# Reading the interface between a nanobody and CheW

Target, the purine-binding chemotaxis protein CheW from a Planctomycetota bacterium: MTETTSRICTFRVNGLLLGLKVSDVQEVVKSQHITPVPLAPPIVLGLVNLRGLVLPAVNLKWRIGLQSTENDCGIHVVLRHGTELISLPVDSIEDVVTLDNHRRANPPENLHLSLRDACAAAWDLGNQLLLELDPERLIRQRDSENT

Starting binder, a 126-residue nanobody: QVQLVESGGGLVQAGDSLRLSCAASGRTFSNDIDGWFRQALGKEREFVAVISLRDGSTYYTDSVKGRFTISRDNAKNTVYLQMNSLKPEDTAVYYCARLAFSSGSGGYYYPIHLYWGQGTQVTVSS

Predicted starting complex, target first:
């Protein structure tokens, strides 16, 4: 049977409602400390220690074109990417929602380019828009942005 | 796949010097960051020094500035940490690390391969 719904883990970053498919989320961790890695490319915010496992933290705000705030402790959504784990700092965690796939739309064309590049879909919730992120596009950096 | 092998640790007296080496094998990309981290007994791992493979820029934690020097021999794919004027506070297991980026077509990077060496003990007695 083709899937009729999607389950999305939702969260906020600078007031935007964003999400990832639940299948792409390993866990949510509160009060996570980030160890800086100086000279790292802008996509890398630093390193986090998850119960002895050291993994990179992606600078999510920078990736999607928002103002980066220096906060070395907060809420992280831990993303699965292949065999790797990647930590995503977020401002707040929201509900897991079950959404009808018939309502799944392309991201609006008028989004900021960096945000639109990171999106897989948009979902109209009635009172606001949920932007579903694409895990693979989210964690990459363009060469031109690095030079 | 990158493999990192440290050497050069040991027991020394305060004021002595040591040179750590980290031989890397495997692929190297222009945006990689090599570094030294250390972990003292009962403490979390902390960064000590990093070097950018792109332009050779370096950065040091405050407690080692002026005493430690990170450098790289590109031909040998080896990164070094020259540690001068060692103090008992420098006692730790020192880890070599590489934050490596796989290049993709179209000018994209895929961050994030984090590689660690096995660690080498540095002990500084007073």
């Amino acid at each position: 049977m083709t899937e009729t719904t999607s389950r999305i883990c939702t969260f906020r970053v600078n007031g935007l409602l964003l999400g990832l498919k639940v299948s792409d989320v390993q866990e949510v961790v509160k009060s996570q400390h980030i160890t800086p890695v100086p000279l790292a490319p802008p996509i890398v915010l630093g390193l986090v220690n998850l119960r002895g496992l050291v993994l990179p933290a992606v600078n999510l705000k920078w990736r999607i074109g928002l103002q980066s705030t220096e906060n070395d402790c907060g809420i992280h959504v831990v993303l699965r990417h292949g065999t790797e784990l990647i930590s995503l700092p977020v401002d707040s965690i929201e509900d897991v929602v079950t959404l009808d796939n018939h309502r799944r739309a392309n991201p609006p064309e008028n989004l900021h380019l960096s945000l639109r590049d990171a999106c897989a879909a948009a979902w109209d919730l009635g009172n606001q828009l949920l932007l579903e992120l694409d895990p693979e596009r989210l964690i990459r950096q363009r060469d031109s942005e690095n030079t | 796949q990158v493999q990192l092998v440290e050497s050069g640790g040991g027991l020394v007296q305060a004021g002595d010097s040591l040179r750590l080496s980290c031989a890397a094998s495997g692929r190297t990309f222009s945006n990689d960051i090599d570094g030294w981290f250390r972990q003292a007994l009962g403490k979390e791992r902390e960064f000590v020094a990093v070097i950018s493979l792109r332009d050779g820029s370096t950065y040091y934690t405050d407690s080692v500035k002026g005493r430690f020097t990170i450098s790289r021999d590109n031909a040998k794919n080896t990164v070094y940490l020259q540690m001068n004027s060692l103090k008992p506070e420098d006692t730790a297991v020192y880890y070599c690390a590489r934050l490596a980026f796989s290049s993709g077509s179209g000018g994209y990077y895929y961050p994030i391969h984090l590689y660690w060496g096995q660690g080498t003990q540095v002990t500084v007695s007073s």

The site combined a largely nonpolar patch on the target, including Pro38, Leu39, Val44, Leu47 and Val54, with a polar stretch from Arg140 to Asp143. The binder's CDR3 loop reached both, while CDR1, CDR2 and the framework added contacts. Residues are numbered sequentially along each chain, not by an antibody scheme.

All structures and binding effects here are model predictions, and experiments might disagree. Each variant was compared with the working design, the best so far, and its replacements were carried forward only where stated.

## 1. p.Tyr59Gly and p.Pro111Val

Tyr59 in CDR2 lay against target Pro38 and Leu39, and Pro111 in CDR3 against target Ile43. The pair was predicted to be tolerated, without displacing the starting design. Gly59 only grazed Leu39, and Val111 met target Arg140. Binder Ile112 gained nonpolar contacts, perhaps offsetting the hydrogen bonds lost elsewhere.

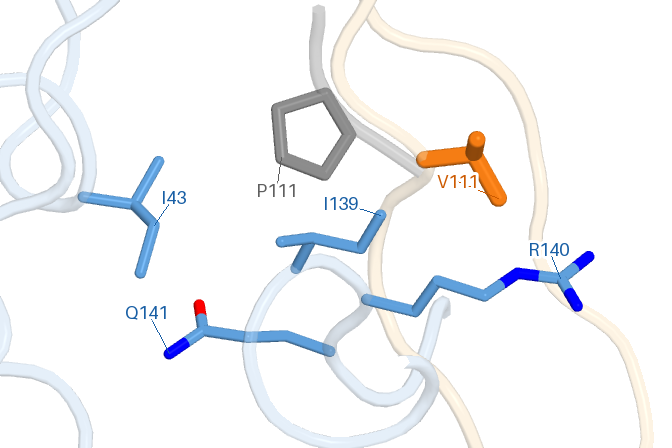
The p.Pro111Val replacement near target Ile43, Ile139 and Arg140, with the old side chain gray, the new one orange and target residues blue. Dashes in these pictures mark polar contacts in a single prediction; the text counts only contacts that most of the models share.

## 2. p.Arg54Lys and p.Pro111Gly

Arg54 in CDR2 had no stable partner, while Pro111 touched target Ile43. Predicted affinity was essentially unchanged. Lys54 also stayed free, and Gly111 just brushed target Ile139. Binder Ile112 again picked up target Ile43 and Val44, possibly covering for the proline.

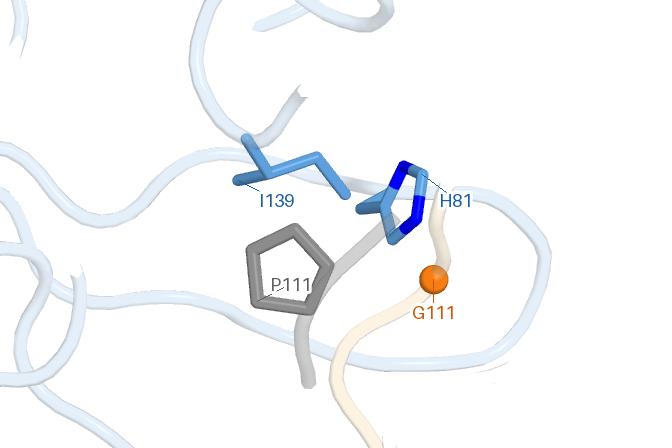
The p.Pro111Gly replacement near target His81 and Ile139, with the old binder overlaid on the new pose.

## 3. p.Ser52Glu and p.Tyr110Arg

Ser52 in CDR2 skimmed target Leu39. Tyr110 in CDR3 hydrogen-bonded to target Glu136 and leaned on it and Arg140. The variant was predicted to be severely damaging. No reliable binding arrangement emerged, so contacts could not explain the result, although a charge beside leucine or an arginine beside arginine could each be costly.

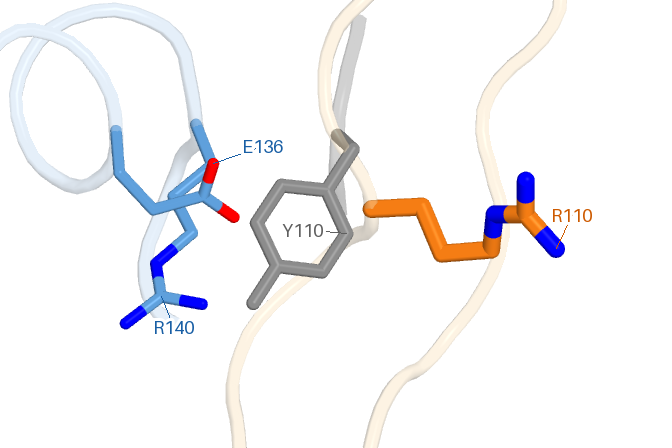
The p.Tyr110Arg replacement with target Glu136 and Arg140.

## 4. p.Asn31Tyr and p.Tyr109Ile

Asn31 in CDR1 hydrogen-bonded to target Asn146. Tyr109 in CDR3 touched target Asp143 and shared a backbone hydrogen bond with Gln141. Predicted affinity rose, and this became the working design. Tyr31 rested on Asp143, while Ile109 kept the backbone bond and fitted against target Pro41, Gln141 and Asp143. Added packing from either replacement may have helped.

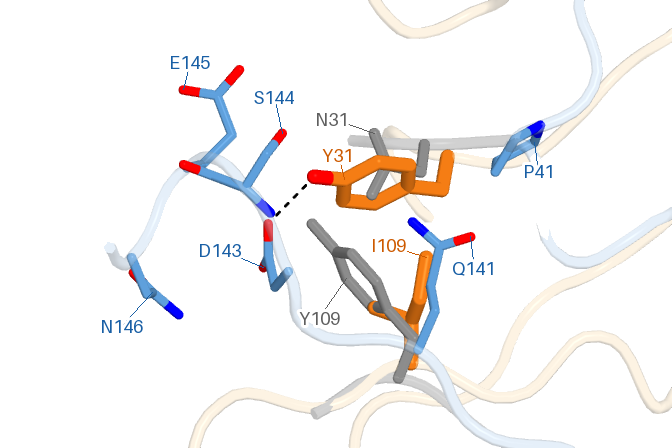
The p.Tyr109Ile and p.Asn31Tyr replacements near target Pro41, Gln141, Asp143 and Asn146.

## 5. p.Arg54Asn and p.Ile109Ser

Arg54 still lacked a partner, whereas Ile109 touched target Pro41, Gln141 and Asp143. The calculation strongly disfavored this pair. Asn54 made no lasting contact. Ser109 kept the backbone bond and added a hydrogen bond to Asp143, which probably could not repay the lost packing.

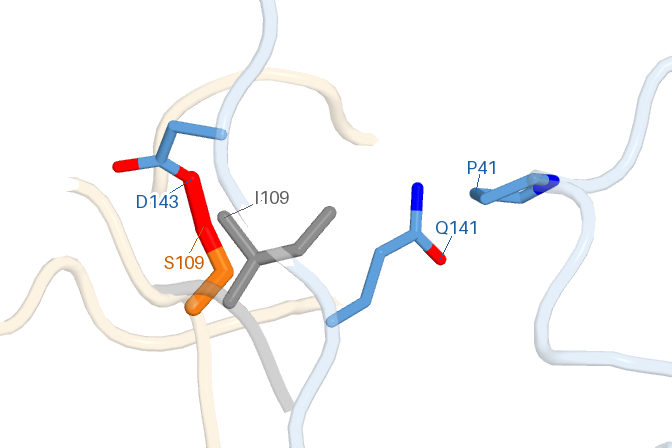
The p.Ile109Ser replacement beside target Pro41, Gln141 and Asp143.

## 6. p.Thr58Tyr and p.Tyr108Asp

Thr58 in CDR2 grazed target Leu39. Tyr108 in CDR3 lay along target Arg140, Gln141 and Arg142, hydrogen-bonding to Arg140. The variant came out behind in the prediction. Tyr58 remained peripheral, and Asp108 formed salt bridges with both arginines. Exposed charge pairs compete with water and may have been worth less than the ring's broad contact.

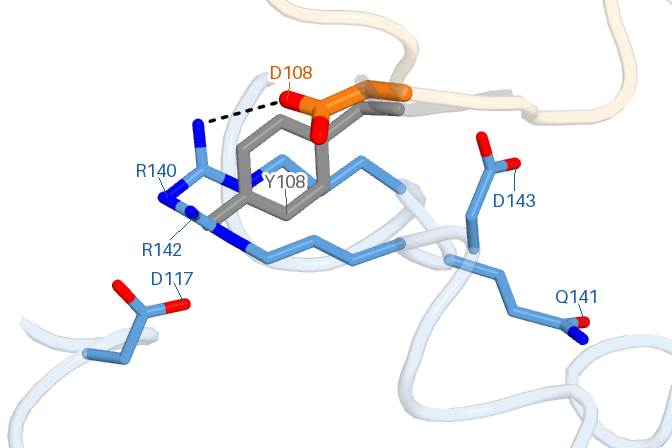
The p.Tyr108Asp replacement near target Arg140, Gln141 and Arg142.

## 7. p.Arg54Asn and p.Ile109Thr

The starting points were again the unpaired Arg54 and Ile109, seated against target Pro41, Gln141 and Asp143. Predicted affinity fell sharply. The binder shifted, and Thr109 scarcely reached Gln141 or Asp143. Threonine branches like isoleucine, so size and nonpolar character probably mattered, although the contact-free Asn54 accompanied both this and the serine variant and could not be cleared.

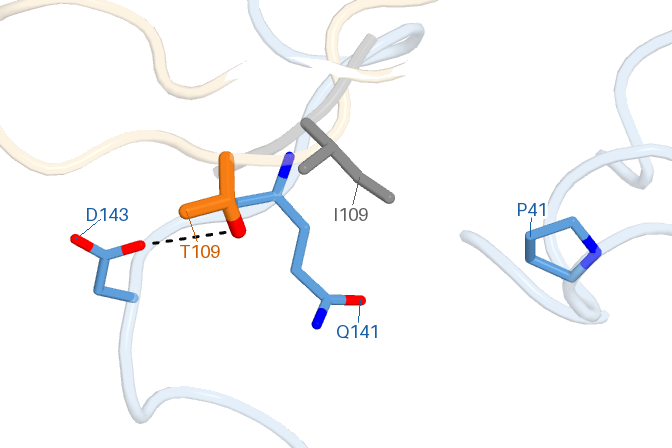
The p.Ile109Thr replacement near target Pro41, Gln141 and Asp143.

## 8. p.Tyr108Phe and p.Leu114Phe

Tyr108 covered target Arg140 to Arg142, and Leu114 in CDR3 touched target Leu47 and Val54. These replacements were predicted to strengthen binding, and both entered the working design. Phe108 preserved the packing without the hydrogen bond. Phe114 additionally reached target Val37, plausibly filling the nonpolar patch better, though neither change was tested alone.

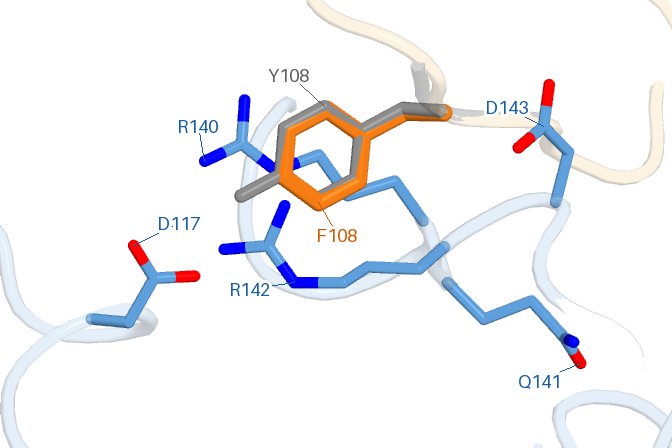
The p.Tyr108Phe replacement near target Arg140, Gln141 and Arg142.

## 9. p.Phe108Tyr and p.Tyr110Phe

Phe108 spanned target Arg140 to Arg142, while Tyr110 now touched target His81, Ile139 and Arg140. The prediction put this variant far behind. Tyr108 retained only Arg142, and Phe110 only Arg140. Since earlier working designs had accommodated Tyr108, suspicion fell more on losing the hydroxyl at 110.

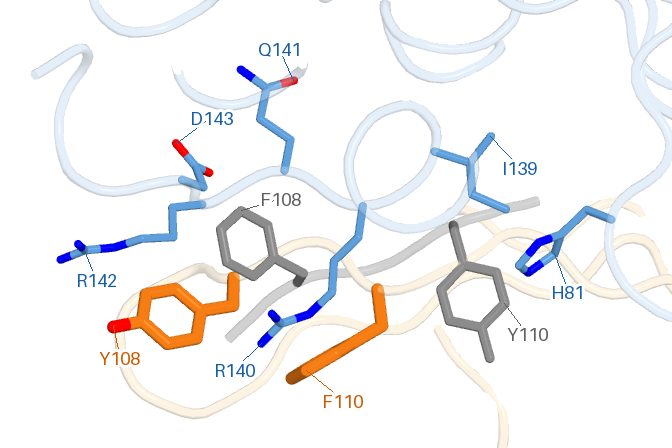
The p.Phe108Tyr and p.Tyr110Phe replacements near target His81, Ile139, Arg140 and Arg142.

## 10. p.Ser57Arg and p.Tyr110Asn

Ser57 in CDR2 brushed target Leu39, and Tyr110 met target His81, Ile139 and Arg140. The pair was predicted to weaken binding. Arg57 settled against Leu39, but Asn110 reached only Arg140. A small polar side chain apparently could not cover the same surface as tyrosine.

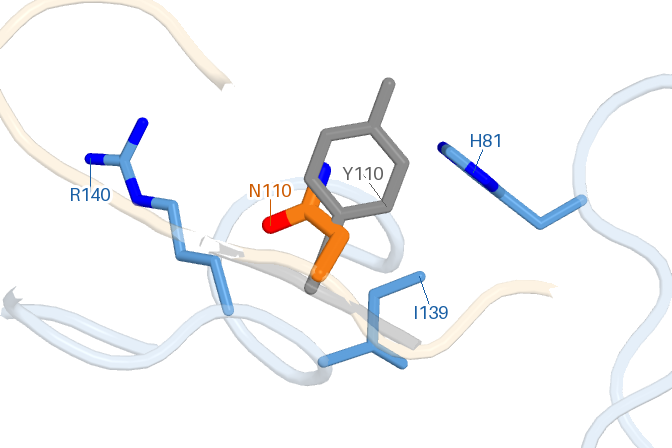
The p.Tyr110Asn replacement near target His81, Ile139 and Arg140.

## 11. p.Pro111Tyr and p.Phe114Gln

Pro111 now sat on target Val44 and Pro56, and Phe114 on target Val37, Leu47 and Val54. Predicted affinity fell steeply. Tyr111 kept the proline's partners, but binder Leu99 lost those same contacts, suggesting crowding. Gln114 hydrogen-bonded to the Val54 backbone while giving up Val37 and Leu47, probably a poor trade on a nonpolar surface.

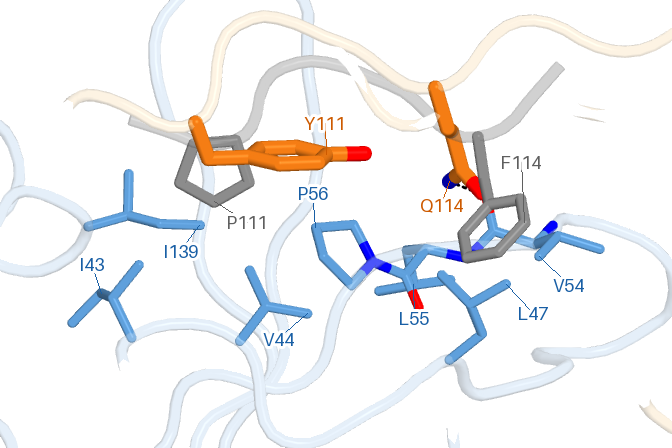
The p.Pro111Tyr and p.Phe114Gln replacements among target Val44, Leu47, Val54 and Pro56.

## 12. p.Tyr59Leu and p.Leu99Pro

Tyr59 contacted target Pro38 and Leu39, while Leu99 in CDR3 contacted target Val44 and Pro56. This combination was predicted to be highly damaging. Leu59 kept both partners, but Pro99 held none. Glycine at 59 had been tolerated in variant 1, so proline, which also restricts the backbone, was the likelier cause.

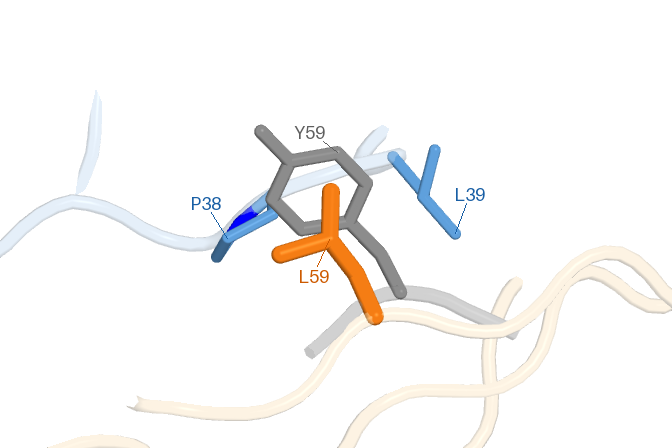
The p.Tyr59Leu replacement beside target Pro38 and Leu39.

## 13. p.Ile109Tyr and p.Tyr110Phe

Ile109 touched target Pro41, Gln141 and Asp143, and Tyr110 touched target His81, Ile139 and Arg140. The calculation heavily disfavored the variant. Tyr109 lay on Arg140 and Gln141 without the backbone bond, and Phe110 made only glancing contacts. Either replacement may have unseated this part of CDR3.

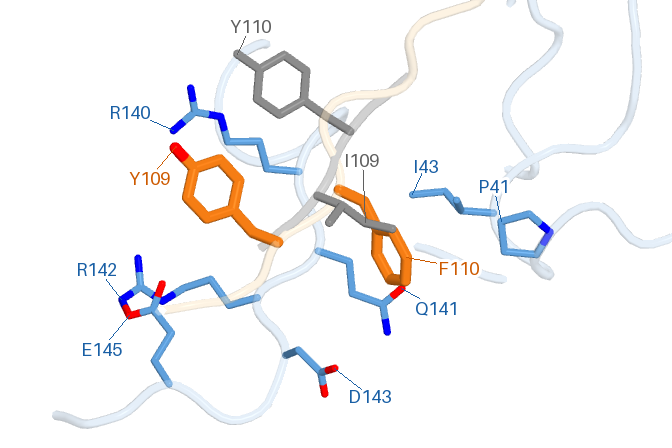
The p.Ile109Tyr and p.Tyr110Phe replacements near target Pro41, Ile43, Arg140 and Gln141.

## 14. p.Ser52Trp and p.Leu99Tyr

Ser52 lay at the edge of target Leu39, and Leu99 against target Val44 and Pro56. Binding was predicted to weaken greatly. Trp52 engaged Leu39 and Tyr99 kept the leucine's partners, yet binder Ile33 lost Leu39 and binder Phe114 lost target Val37. The larger rings may have displaced their neighbors.

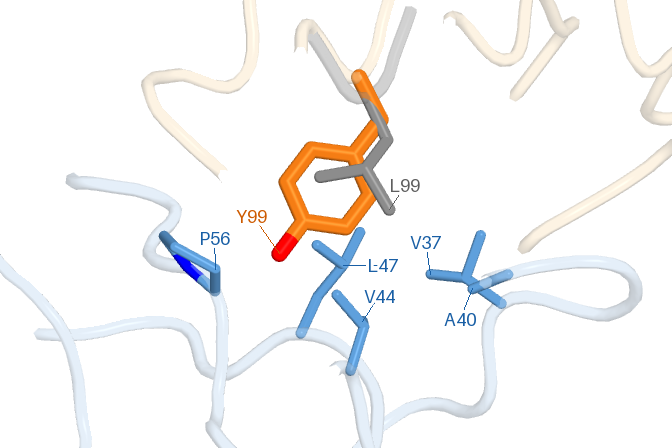
The p.Leu99Tyr replacement among target Val37, Val44, Leu47 and Pro56.

## 15. p.Ser30Arg and p.His113Lys

Ser30 in CDR1 had no steady partner, while His113 in CDR3 touched and hydrogen-bonded to target Glu84. The pair was predicted to be advantageous and joined the working design. Arg30 formed a salt bridge with target Asp143, and Lys113 another with Glu84. Binder Tyr31 also gained target Pro41 and Ser144. Unlike Asp108, these charges sacrificed no existing packing, which may explain the difference.

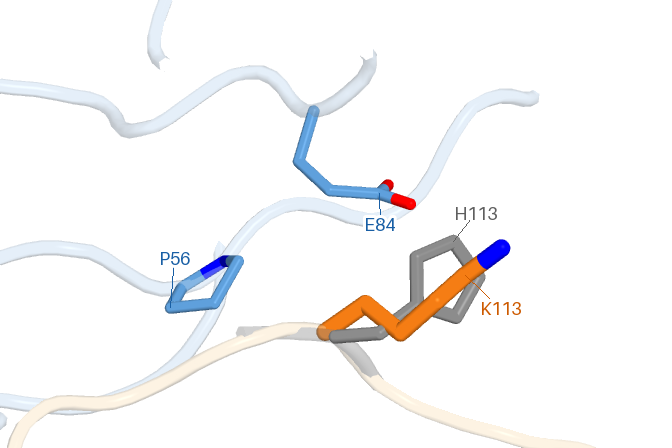
The p.His113Lys replacement near target Pro56 and Glu84.

## 16. p.Tyr31Asn and p.Ile33Leu

Tyr31 rested on target Pro41 and Asp143 and hydrogen-bonded to Asp143 and Ser144. Ile33, also in CDR1, touched target Leu39 and Ala40. The variant came out far behind in the prediction. Asn31 lost contact, Leu33 kept only Leu39, and the binder shifted, losing its Arg30 salt bridge. The original residues probably helped position the loop.

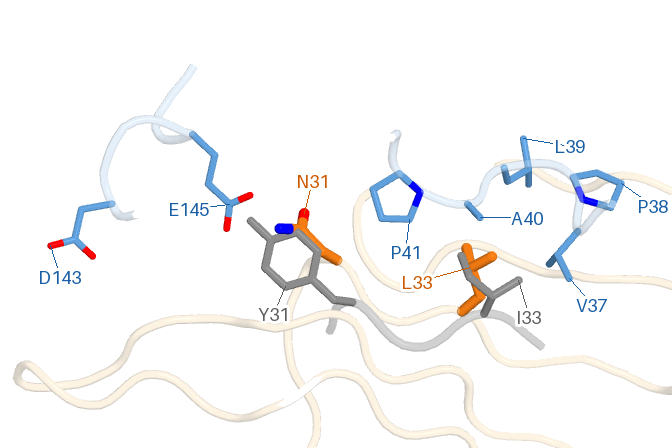
The p.Ile33Leu and p.Tyr31Asn replacements near target Leu39, Ala40, Pro41 and Asp143.

## 17. p.Ser52Trp and p.Phe108Gln

Ser52 lightly touched target Leu39, and Phe108 covered target Arg140 to Arg142. Predicted affinity fell substantially. Trp52 again met Leu39, Gln108 lost Arg142, and binder Tyr31 let go of target Pro41 and Ser144. Bulk at 52 or the missing ring at 108 could have been responsible.

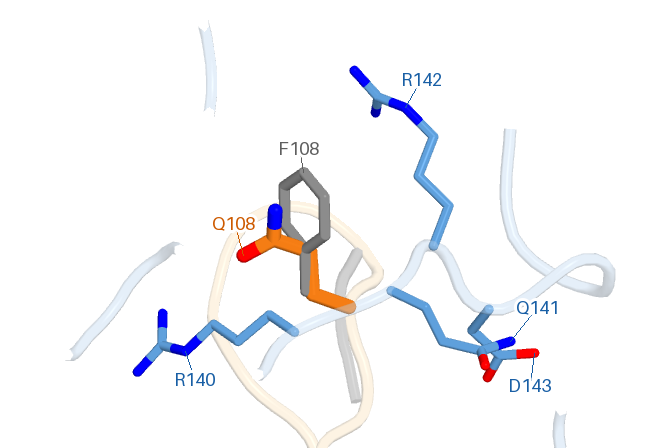
The p.Phe108Gln replacement beside target Arg140, Gln141 and Arg142.

## What the predictions favored on CheW

Variant 15 was the best overall, with a confidently modelled interface and predicted binding far better than the start. It carried p.Ser30Arg, p.Asn31Tyr, p.Tyr108Phe, p.Tyr109Ile, p.His113Lys and p.Leu114Phe.

Final sequence: QVQLVESGGGLVQAGDSLRLSCAASGRTFRYDIDGWFRQALGKEREFVAVISLRDGSTYYTDSVKGRFTISRDNAKNTVYLQMNSLKPEDTAVYYCARLAFSSGSGGFIYPIKFYWGQGTQVTVSS

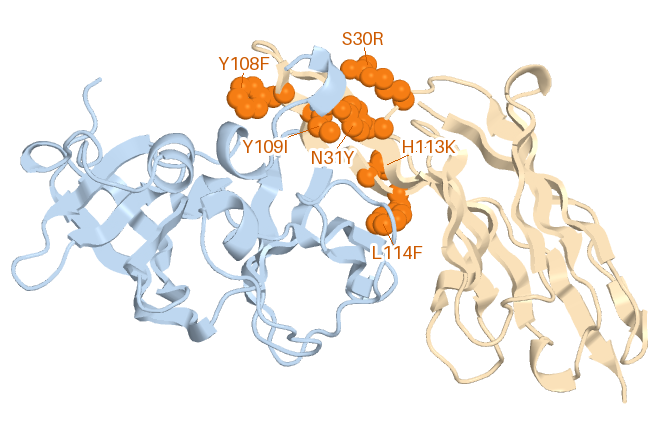
The final complex, with the target pale blue, the binder pale orange and side chains differing from the start as orange spheres.

Replacements always came in pairs, so preferences at single positions remain inferences. On the target's nonpolar patch, the predictions favored binder Phe114 over Val37, Leu47 and Val54, Leu99 against Val44 and Pro56, and Ile33 against Leu39 and Ala40. Binder framework residues Phe37, Phe47 and Trp116 also contributed contacts but were never varied.

Along target Ile139 to Ser144, the predictions favored packing even on polar residues: phenylalanine at binder position 108, isoleucine at 109, and tyrosine at 31 and 110. Backbone hydrogen bonds from binder Gly107 and Ile109 accompanied that packing. Positive side chains at binder positions 30 and 113 suited target Asp143 and Glu84.

Binder positions 59 and 111 tolerated smaller residues in the starting design. The predictions disfavored variants with bulk or negative charge at 52, proline or tyrosine at 99, or any tested substitute for Tyr110, and those that traded packing at 108, 109 or 114 for a polar contact.